# A helical minibinder against an ArnR1-like winged helix-turn-helix protein

The starting design was a 92-residue, three-helix minibinder that lay against helices of its target, an ArnR1-like winged helix-turn-helix domain-containing protein from Bacillales. All structures and effects described here came from computational prediction, and none was measured.

Target sequence: MHSDFENSFTRIHLLYHANVNAITPEEIQPEINSHGYHFSAQQIKEGLDHLTNEGYLTNKGSQYDITLSGKDELRSVQQHLETLYQEVIKNK

Starting binder sequence: SKEISRLISEGDAQILNTTFDFADRKITLSEAFERIFAIIDKVFDAIKNSGLSEKEKRRFRREWKRVLAVQKELYAAVAWYQFLQAEQAQNN

The predicted pose of the binder on its target:
């Protein structure tokens, strides 16, 4: 269950950055950790591999790039999280 | 079973309050994870160490997992919103 909380956090960030350009775990680790997080490159790679297995990313060598379905998922998750924030956190 | 139901309700409220503290920037992501993971483990341990039948333990573990599924999304929404705010401040 601990990893589920960590993964729910990293998932949207990984999709967001992969949508900008193809990424590697080592390249994106400082960006994710710049906001006070302490994820290892291996934890980030595991998150990228999970998204790849779901069909949202493709992996070639060390690089991960977003798919069309991954772009749709990113939009869907952004809308869902914004709704949750507005209804539960900001407006309650 | 009364005791476990009470612990689940208390754990749910404690996680939500931790998420509010994180949203208000009173604690860091690392501090929030520490608190949330301890609450998660406390309830699972109480179910494990109860005198309940295995069928009842499975029912309570499912119930707790449903609570946690909602809480992890609320947490992700706060973290994502804070990331977007920081991103906009850097870019504009």
């Amino acid at each position: 269950m601990h990893s589920d909380f960590e993964n729910s956090f990293t998932r949207i960030h990984l999709l967001y950055h992969a949508n900008v350009n193809a990424i590697t775990p080592e390249e994106i680790q400082p960006e994710i950790n710049s906001h006070g997080y302490h994820f290892s490159a291996q934890q980030i790679k595991e998150g990228l591999d999970h998204l790849t297995n779901e069909g949202y990313l493709t992996n070639k060598g060390s690089q991960y790039d977003i798919t069309l379905s991954g772009k749709d998922e990113l939009r869907s998750v952004q809308q869902h999280l914004e709704t949750l924030y507005q209804e539960v956190i900001k407006n309650k | 079973s009364k005791e476990i139901s009470r612990l689940i309700s208390e754990g749910d409220a404690q996680i939500l309050n931790t998420t509010f503290d994180f949203a208000d920037r009173k604690i860091t992501l690392s501090e929030a994870f520490e608190r949330i993971f301890a609450i998660i483990d406390k309830v699972f341990d109480a179910i494990k160490n109860s005198g309940l039948s295995e069928k009842e333990k499975r029912r309570f573990r499912r119930e707790w997992k449903r609570v946690l599924a909602v809480q992890k999304e609320l947490y992700a929404a706060v973290a994502w919103y804070q990331f977007l705010q920081a991103e906009q401040a850097q870019n504009n």

Binder helix 2 covered the target's N-terminal end, with F33, I36, F37 and I40 gathered around target F5 and with D41 hydrogen-bonded to target H2. Binder helix 3 ran from target M1, past S8 and F9, to the surface formed by I12, H13, Y16, L81 and Y85. Helix 1 made little contact, chiefly through binder F20 against target I89.

Each mutant carried one replacement, made in the current lead (the best design up to that point) and compared with it.

## 1. E73D

E73D kept the predicted affinity about the same. Binder E73, in helix 3, had rested against target H80 and formed a hydrogen bond with it. The shorter aspartate kept that bond and leaned on target L84 instead. Either acid could apparently reach the histidine, and the lead retained E73.

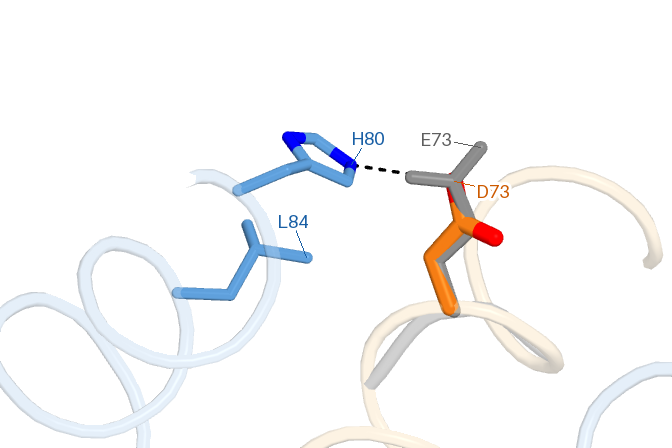
Binder E73D beside target H80 and L84, with the old side chain in gray, the new one in orange and target residues in blue. In every panel, a dashed line is a polar contact in that particular model; some don't hold up in repeat predictions, and the text doesn't count them.

## 2. W80L

Against the current lead, W80L was predicted to leave a far poorer binder. Binder W80, in helix 3, had spread its indole across target I12, H13, Y16, Q78 and L81. With leucine, the binder could not be placed reliably on the target. Leucine is hydrophobic but much smaller and not flat, so it probably could not span this broad site. W80 stayed.

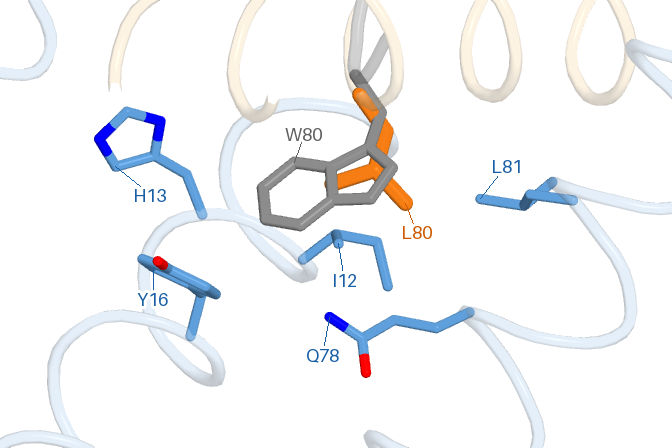
Binder W80L with target I12, H13, Y16, Q78 and L81.

## 3. F37I

For the F37I mutant, the modelled interface bound essentially no differently. Binder F37, in helix 2, had covered target H2, F5 and E6, whereas isoleucine reached only H2. Binder F33 also lost touch with target F5. The other side chains around F5 may have been enough to compensate. The lead was unchanged.

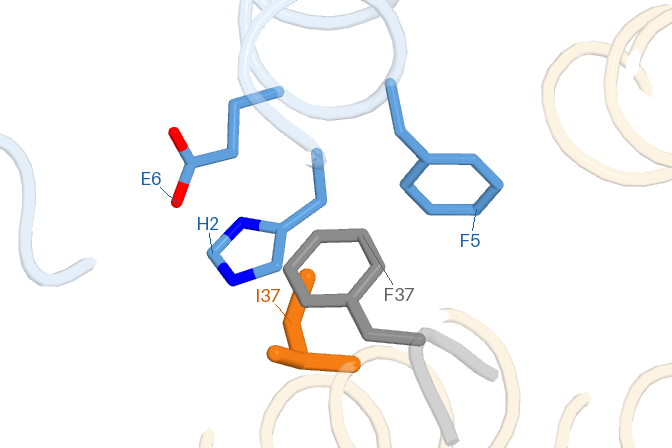
Binder F37I with target H2, F5 and E6.

## 4. K65E

K65E made little difference to predicted binding. Binder K65, in helix 3, had only grazed target M1, and glutamate settled more closely against it. Tolerance of a charge reversal suggested that charge mattered little at this edge of the interface. The replacement was not kept.

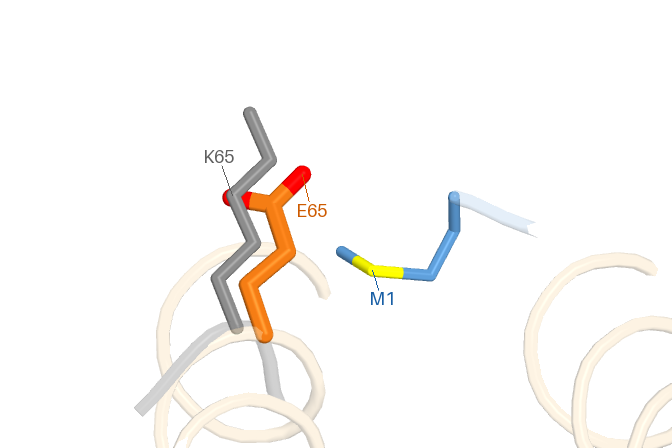
Binder K65E next to target M1.

## 5. A23L

A23L, in binder helix 1, strongly disfavored binding in the prediction. The alanine had made only glancing contact with target I89, and the leucine mutant gave no trustworthy arrangement of the complex. A light contact need not mean spare room: a larger side chain may have crowded the target or the binder's own helices. A23 stayed.

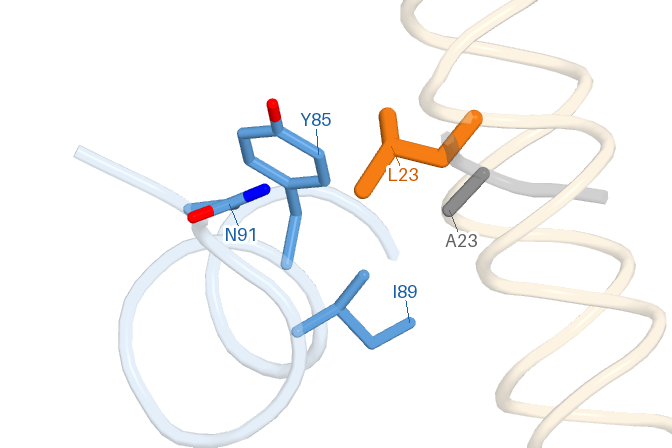
Binder A23L near target Y85, I89 and N91.

## 6. F37G

Under F37G, the computed affinity hardly moved. Removing this helix 2 side chain gave up its contacts with target F5 and E6 and left just a brush with H2. Binder L29 also lost target F9, and binder L68 lost target M1 and F5. Together with F37I, this suggested that the ring was dispensable despite its contacts. Glycine, which generally destabilizes helices, was not carried forward.

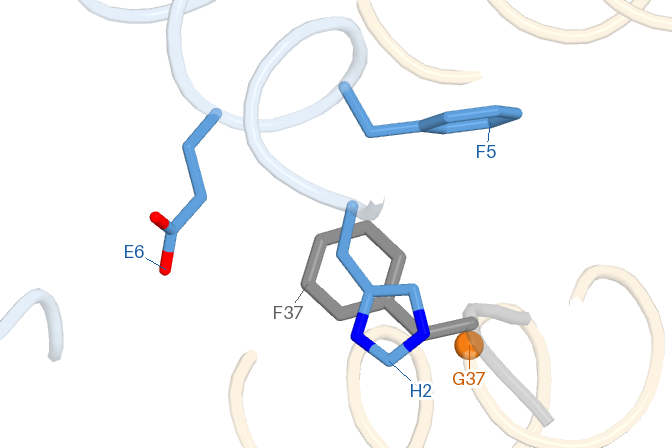
Binder F37G with target H2, F5 and E6.

## 7. L29M

L29M left the expected affinity roughly where it was. Binder L29, in helix 2, had sat against target F9 and Y37. Methionine kept Y37 but exchanged F9 for the loop residue G36. Elsewhere, binder I40 gained target H2 and binder L68 lost target F5. One medium-sized hydrophobic side chain seemed to serve as well as the other, and L29 remained.

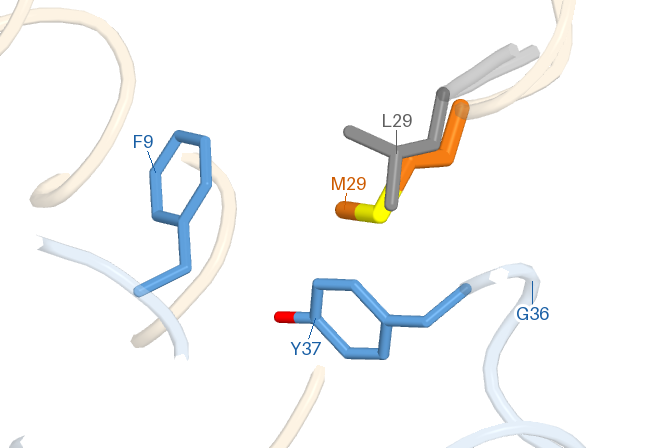
Binder L29M with target F9, G36 and Y37.

## 8. A79L

Relative to the current lead, A79L was predicted to give an equivalent binder. Alanine and leucine at this helix 3 position both contacted target F9. Binder I40 picked up target H2, while binder L29 lost target F9 and binder F37 lost target F5. There appeared to be room for leucine, but its extra surface may simply have displaced other contacts. The lead kept A79.

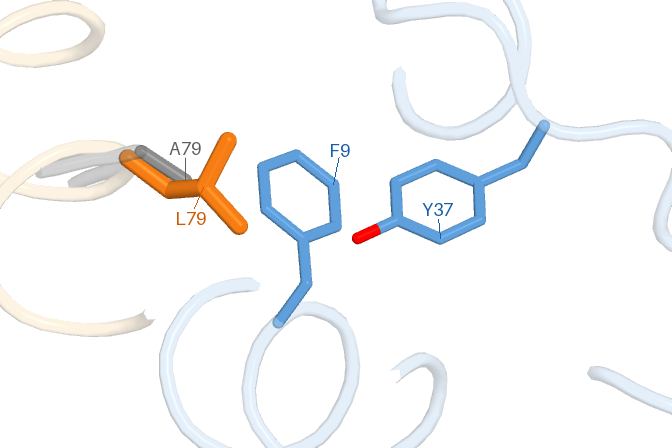
Binder A79L beside target F9 and Y37.

## 9. K72A

For the K72A mutant, the interface was predicted to bind better. Binder K72, in helix 3, had lain along target D4, F5 and S8, with no salt bridge to D4. Alanine still touched D4 and F5, and a backbone hydrogen bond now linked it to S8.

The surrounding contacts shifted too. Binder I15 and Q71 reached target F5, while binder F37 and L68 let go of it. Binder I40 gained target H2, and binder L29 lost target F9. A plausible reading is that a long, charged side chain fitted this close approach poorly, and that small, helix-favoring alanine let the surfaces settle together. This mutant became the current lead.

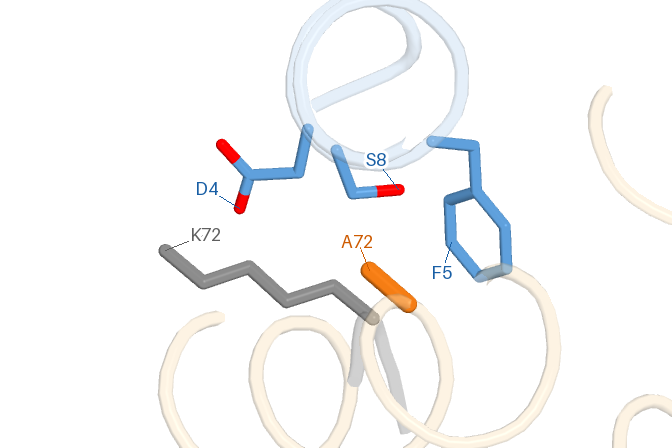
Binder K72A with target D4, F5 and S8.

## 10. A23I

A23I badly hurt predicted binding. Alanine in helix 1 had again just skimmed target I89, and with isoleucine no dependable binding position emerged. Isoleucine branches near the backbone and leucine farther out, yet both fared alike, which pointed to bulk as the likelier problem. The replacement was dropped.

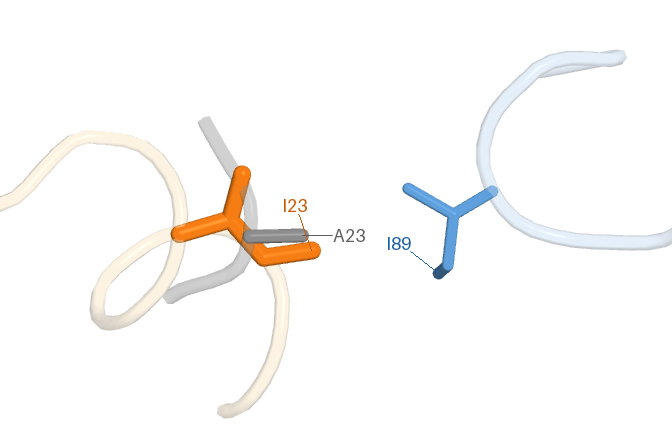
Binder A23I next to target I89.

## 11. W80S

W80S, in binder helix 3, was computed to disfavor binding heavily. In the current lead, the tryptophan touched target I12, Y16, Q78 and L81. The serine mutant could not be positioned with any certainty. Small, polar serine offers almost nothing to cover that surface, and together with W80L the result suggested a need for a large, flat side chain. W80 was retained.

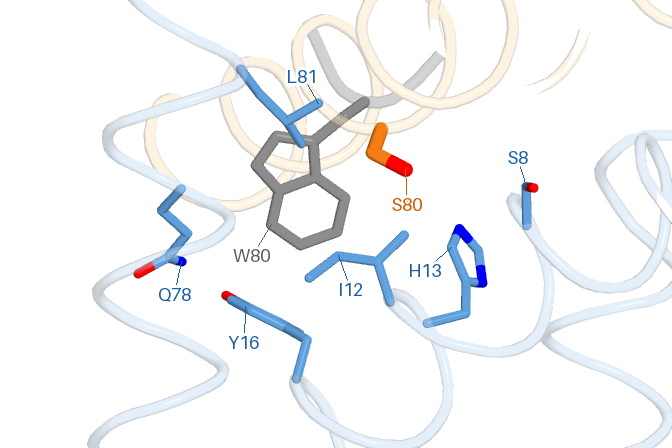
Binder W80S with target S8, I12, H13, Y16, Q78 and L81.

## 12. A23L

Under A23L, this time in the lead carrying K72A, the predicted affinity fell sharply. Where alanine had lightly met target I89, leucine once more left the complex without a reliable structure. The change in helix 3 had apparently created no extra room at this helix 1 position. A23 stayed.

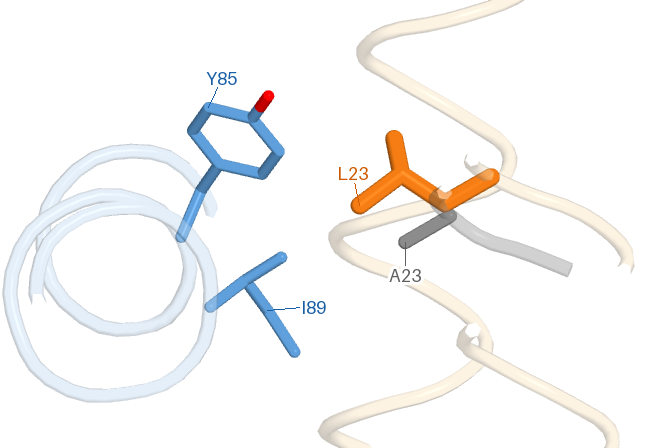
Binder A23L near target Y85 and I89.

## 13. T19K

T19K greatly lowered the predicted affinity. Binder T19 sat one helical turn from A23 and likewise only brushed target I89. The lysine mutant yielded no credible placement on the target. A long, charged side chain may have been hard to fit beside this nonpolar residue, although the one replacement could not separate size from charge. T19 was kept.

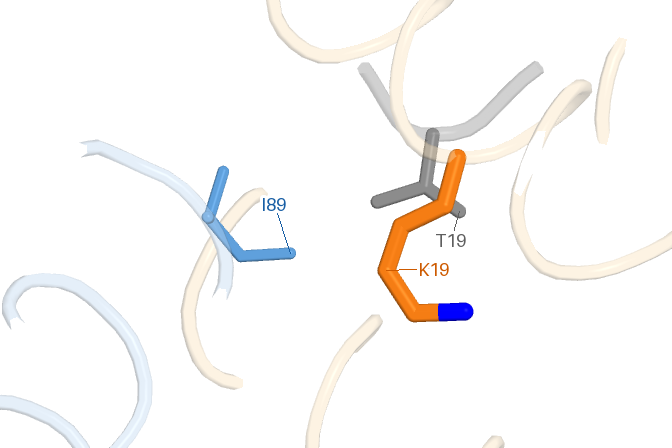
Binder T19K next to target I89.

## 14. Y81M

Compared with the current lead, Y81M was predicted to make a poorer binder. Binder Y81, in helix 3, had lain against target Y85, and methionine still did. Farther away, binder K65 lost target M1, binder Q71 lost target F5, and binder Y75 lost a hydrogen bond to target Y37. A rigid aromatic ring may have braced the helix against Y85 better than a flexible chain could, though the contacts did not establish the cause. Y81 remained.

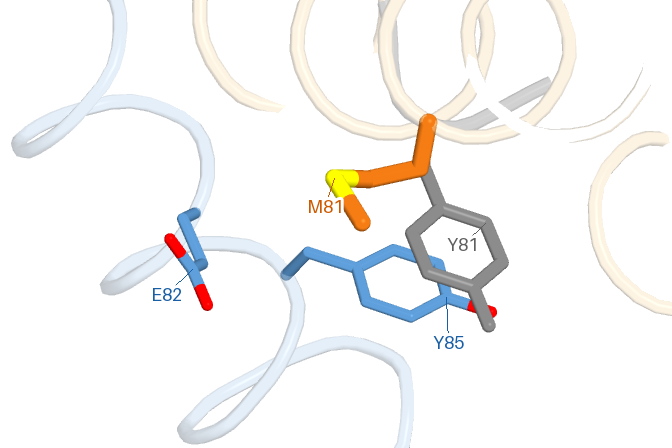
Binder Y81M with target E82 and Y85.

## 15. I36Y

For the I36Y mutant, the interface was computed to bind about as well as before. Both isoleucine and tyrosine at this helix 2 position contacted target F5. Binder D41 lost its hydrogen bond to target H2, and binder F44 and K65 lost target M1. The larger ring seemed to be accommodated, and those contacts at the tip of the target appeared expendable. The lead kept I36.

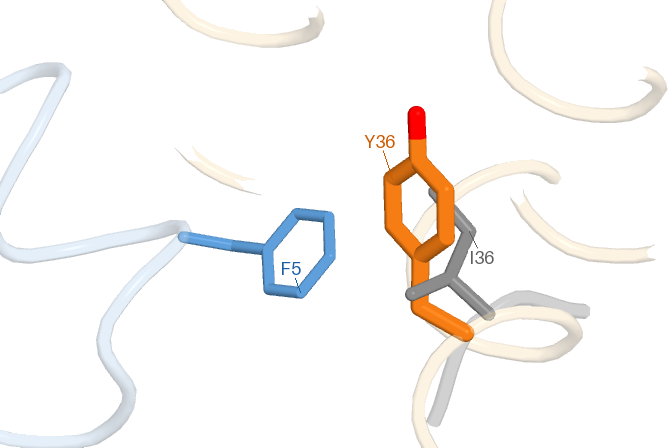
Binder I36Y next to target F5.

## 16. Y75N

Y75N helped predicted binding. Binder Y75, in helix 3, had touched target F5 and hydrogen-bonded to target Y37. Asparagine kept the F5 contact and gave up the hydrogen bond. Binder L29 regained target F9, and binder F37 regained target F5 and added a backbone hydrogen bond to target H2, while binder A76 lost target L81. Removing the bulky ring may have let helix 2 sit closer to the target, outweighing the lost bond. This mutant became the lead.

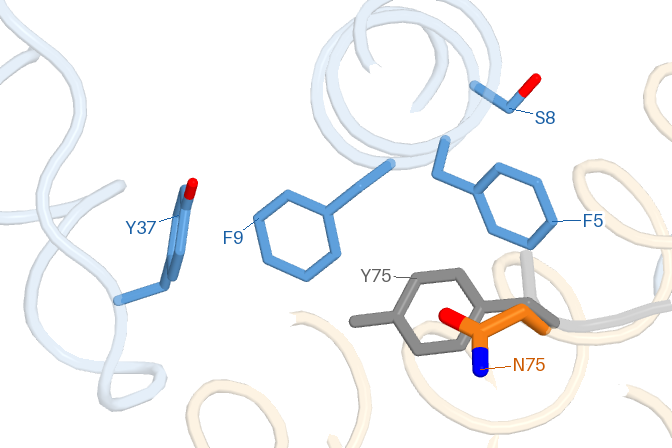
Binder Y75N with target F5, S8, F9 and Y37.

## The final design

The best design carried K72A and Y75N. It was predicted to bind far better than the starting design, and its interface was modelled with confidence. Target F5 was surrounded by side chains from all three binder helices, and binder D24 formed a salt bridge with target K92.

Final binder sequence: SKEISRLISEGDAQILNTTFDFADRKITLSEAFERIFAIIDKVFDAIKNSGLSEKEKRRFRREWKRVLAVQAELNAAVAWYQFLQAEQAQNN

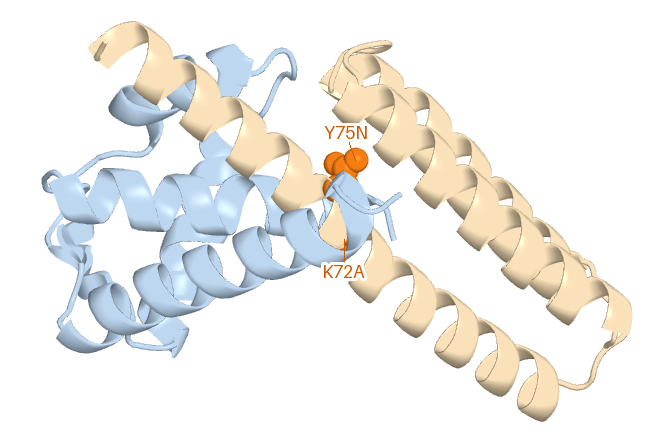
The final complex, with the target in pale blue, the binder in pale orange and the side chains that differ from the start as orange spheres.

## What this target wants from a binder

The predictions favored large aromatics at two positions of binder helix 3: tryptophan at 80, across target I12, H13, Y16, Q78 and L81, and tyrosine at 81, against target Y85. Near target F5 and S8 they favored smaller side chains, alanine at binder 72 and asparagine at 75, within a largely hydrophobic surround. Binder L74, A77, V78 and F83 also lined the interface but were not varied.

Binder positions 29, 36, 37, 65, 73 and 79 tolerated the replacements tried, with no predicted gain. The changes to avoid were shrinking W80, trading the Y81 ring for a flexible chain, and putting bulk at binder 23 or lysine at 19, where the predictions favored compact residues facing target I89.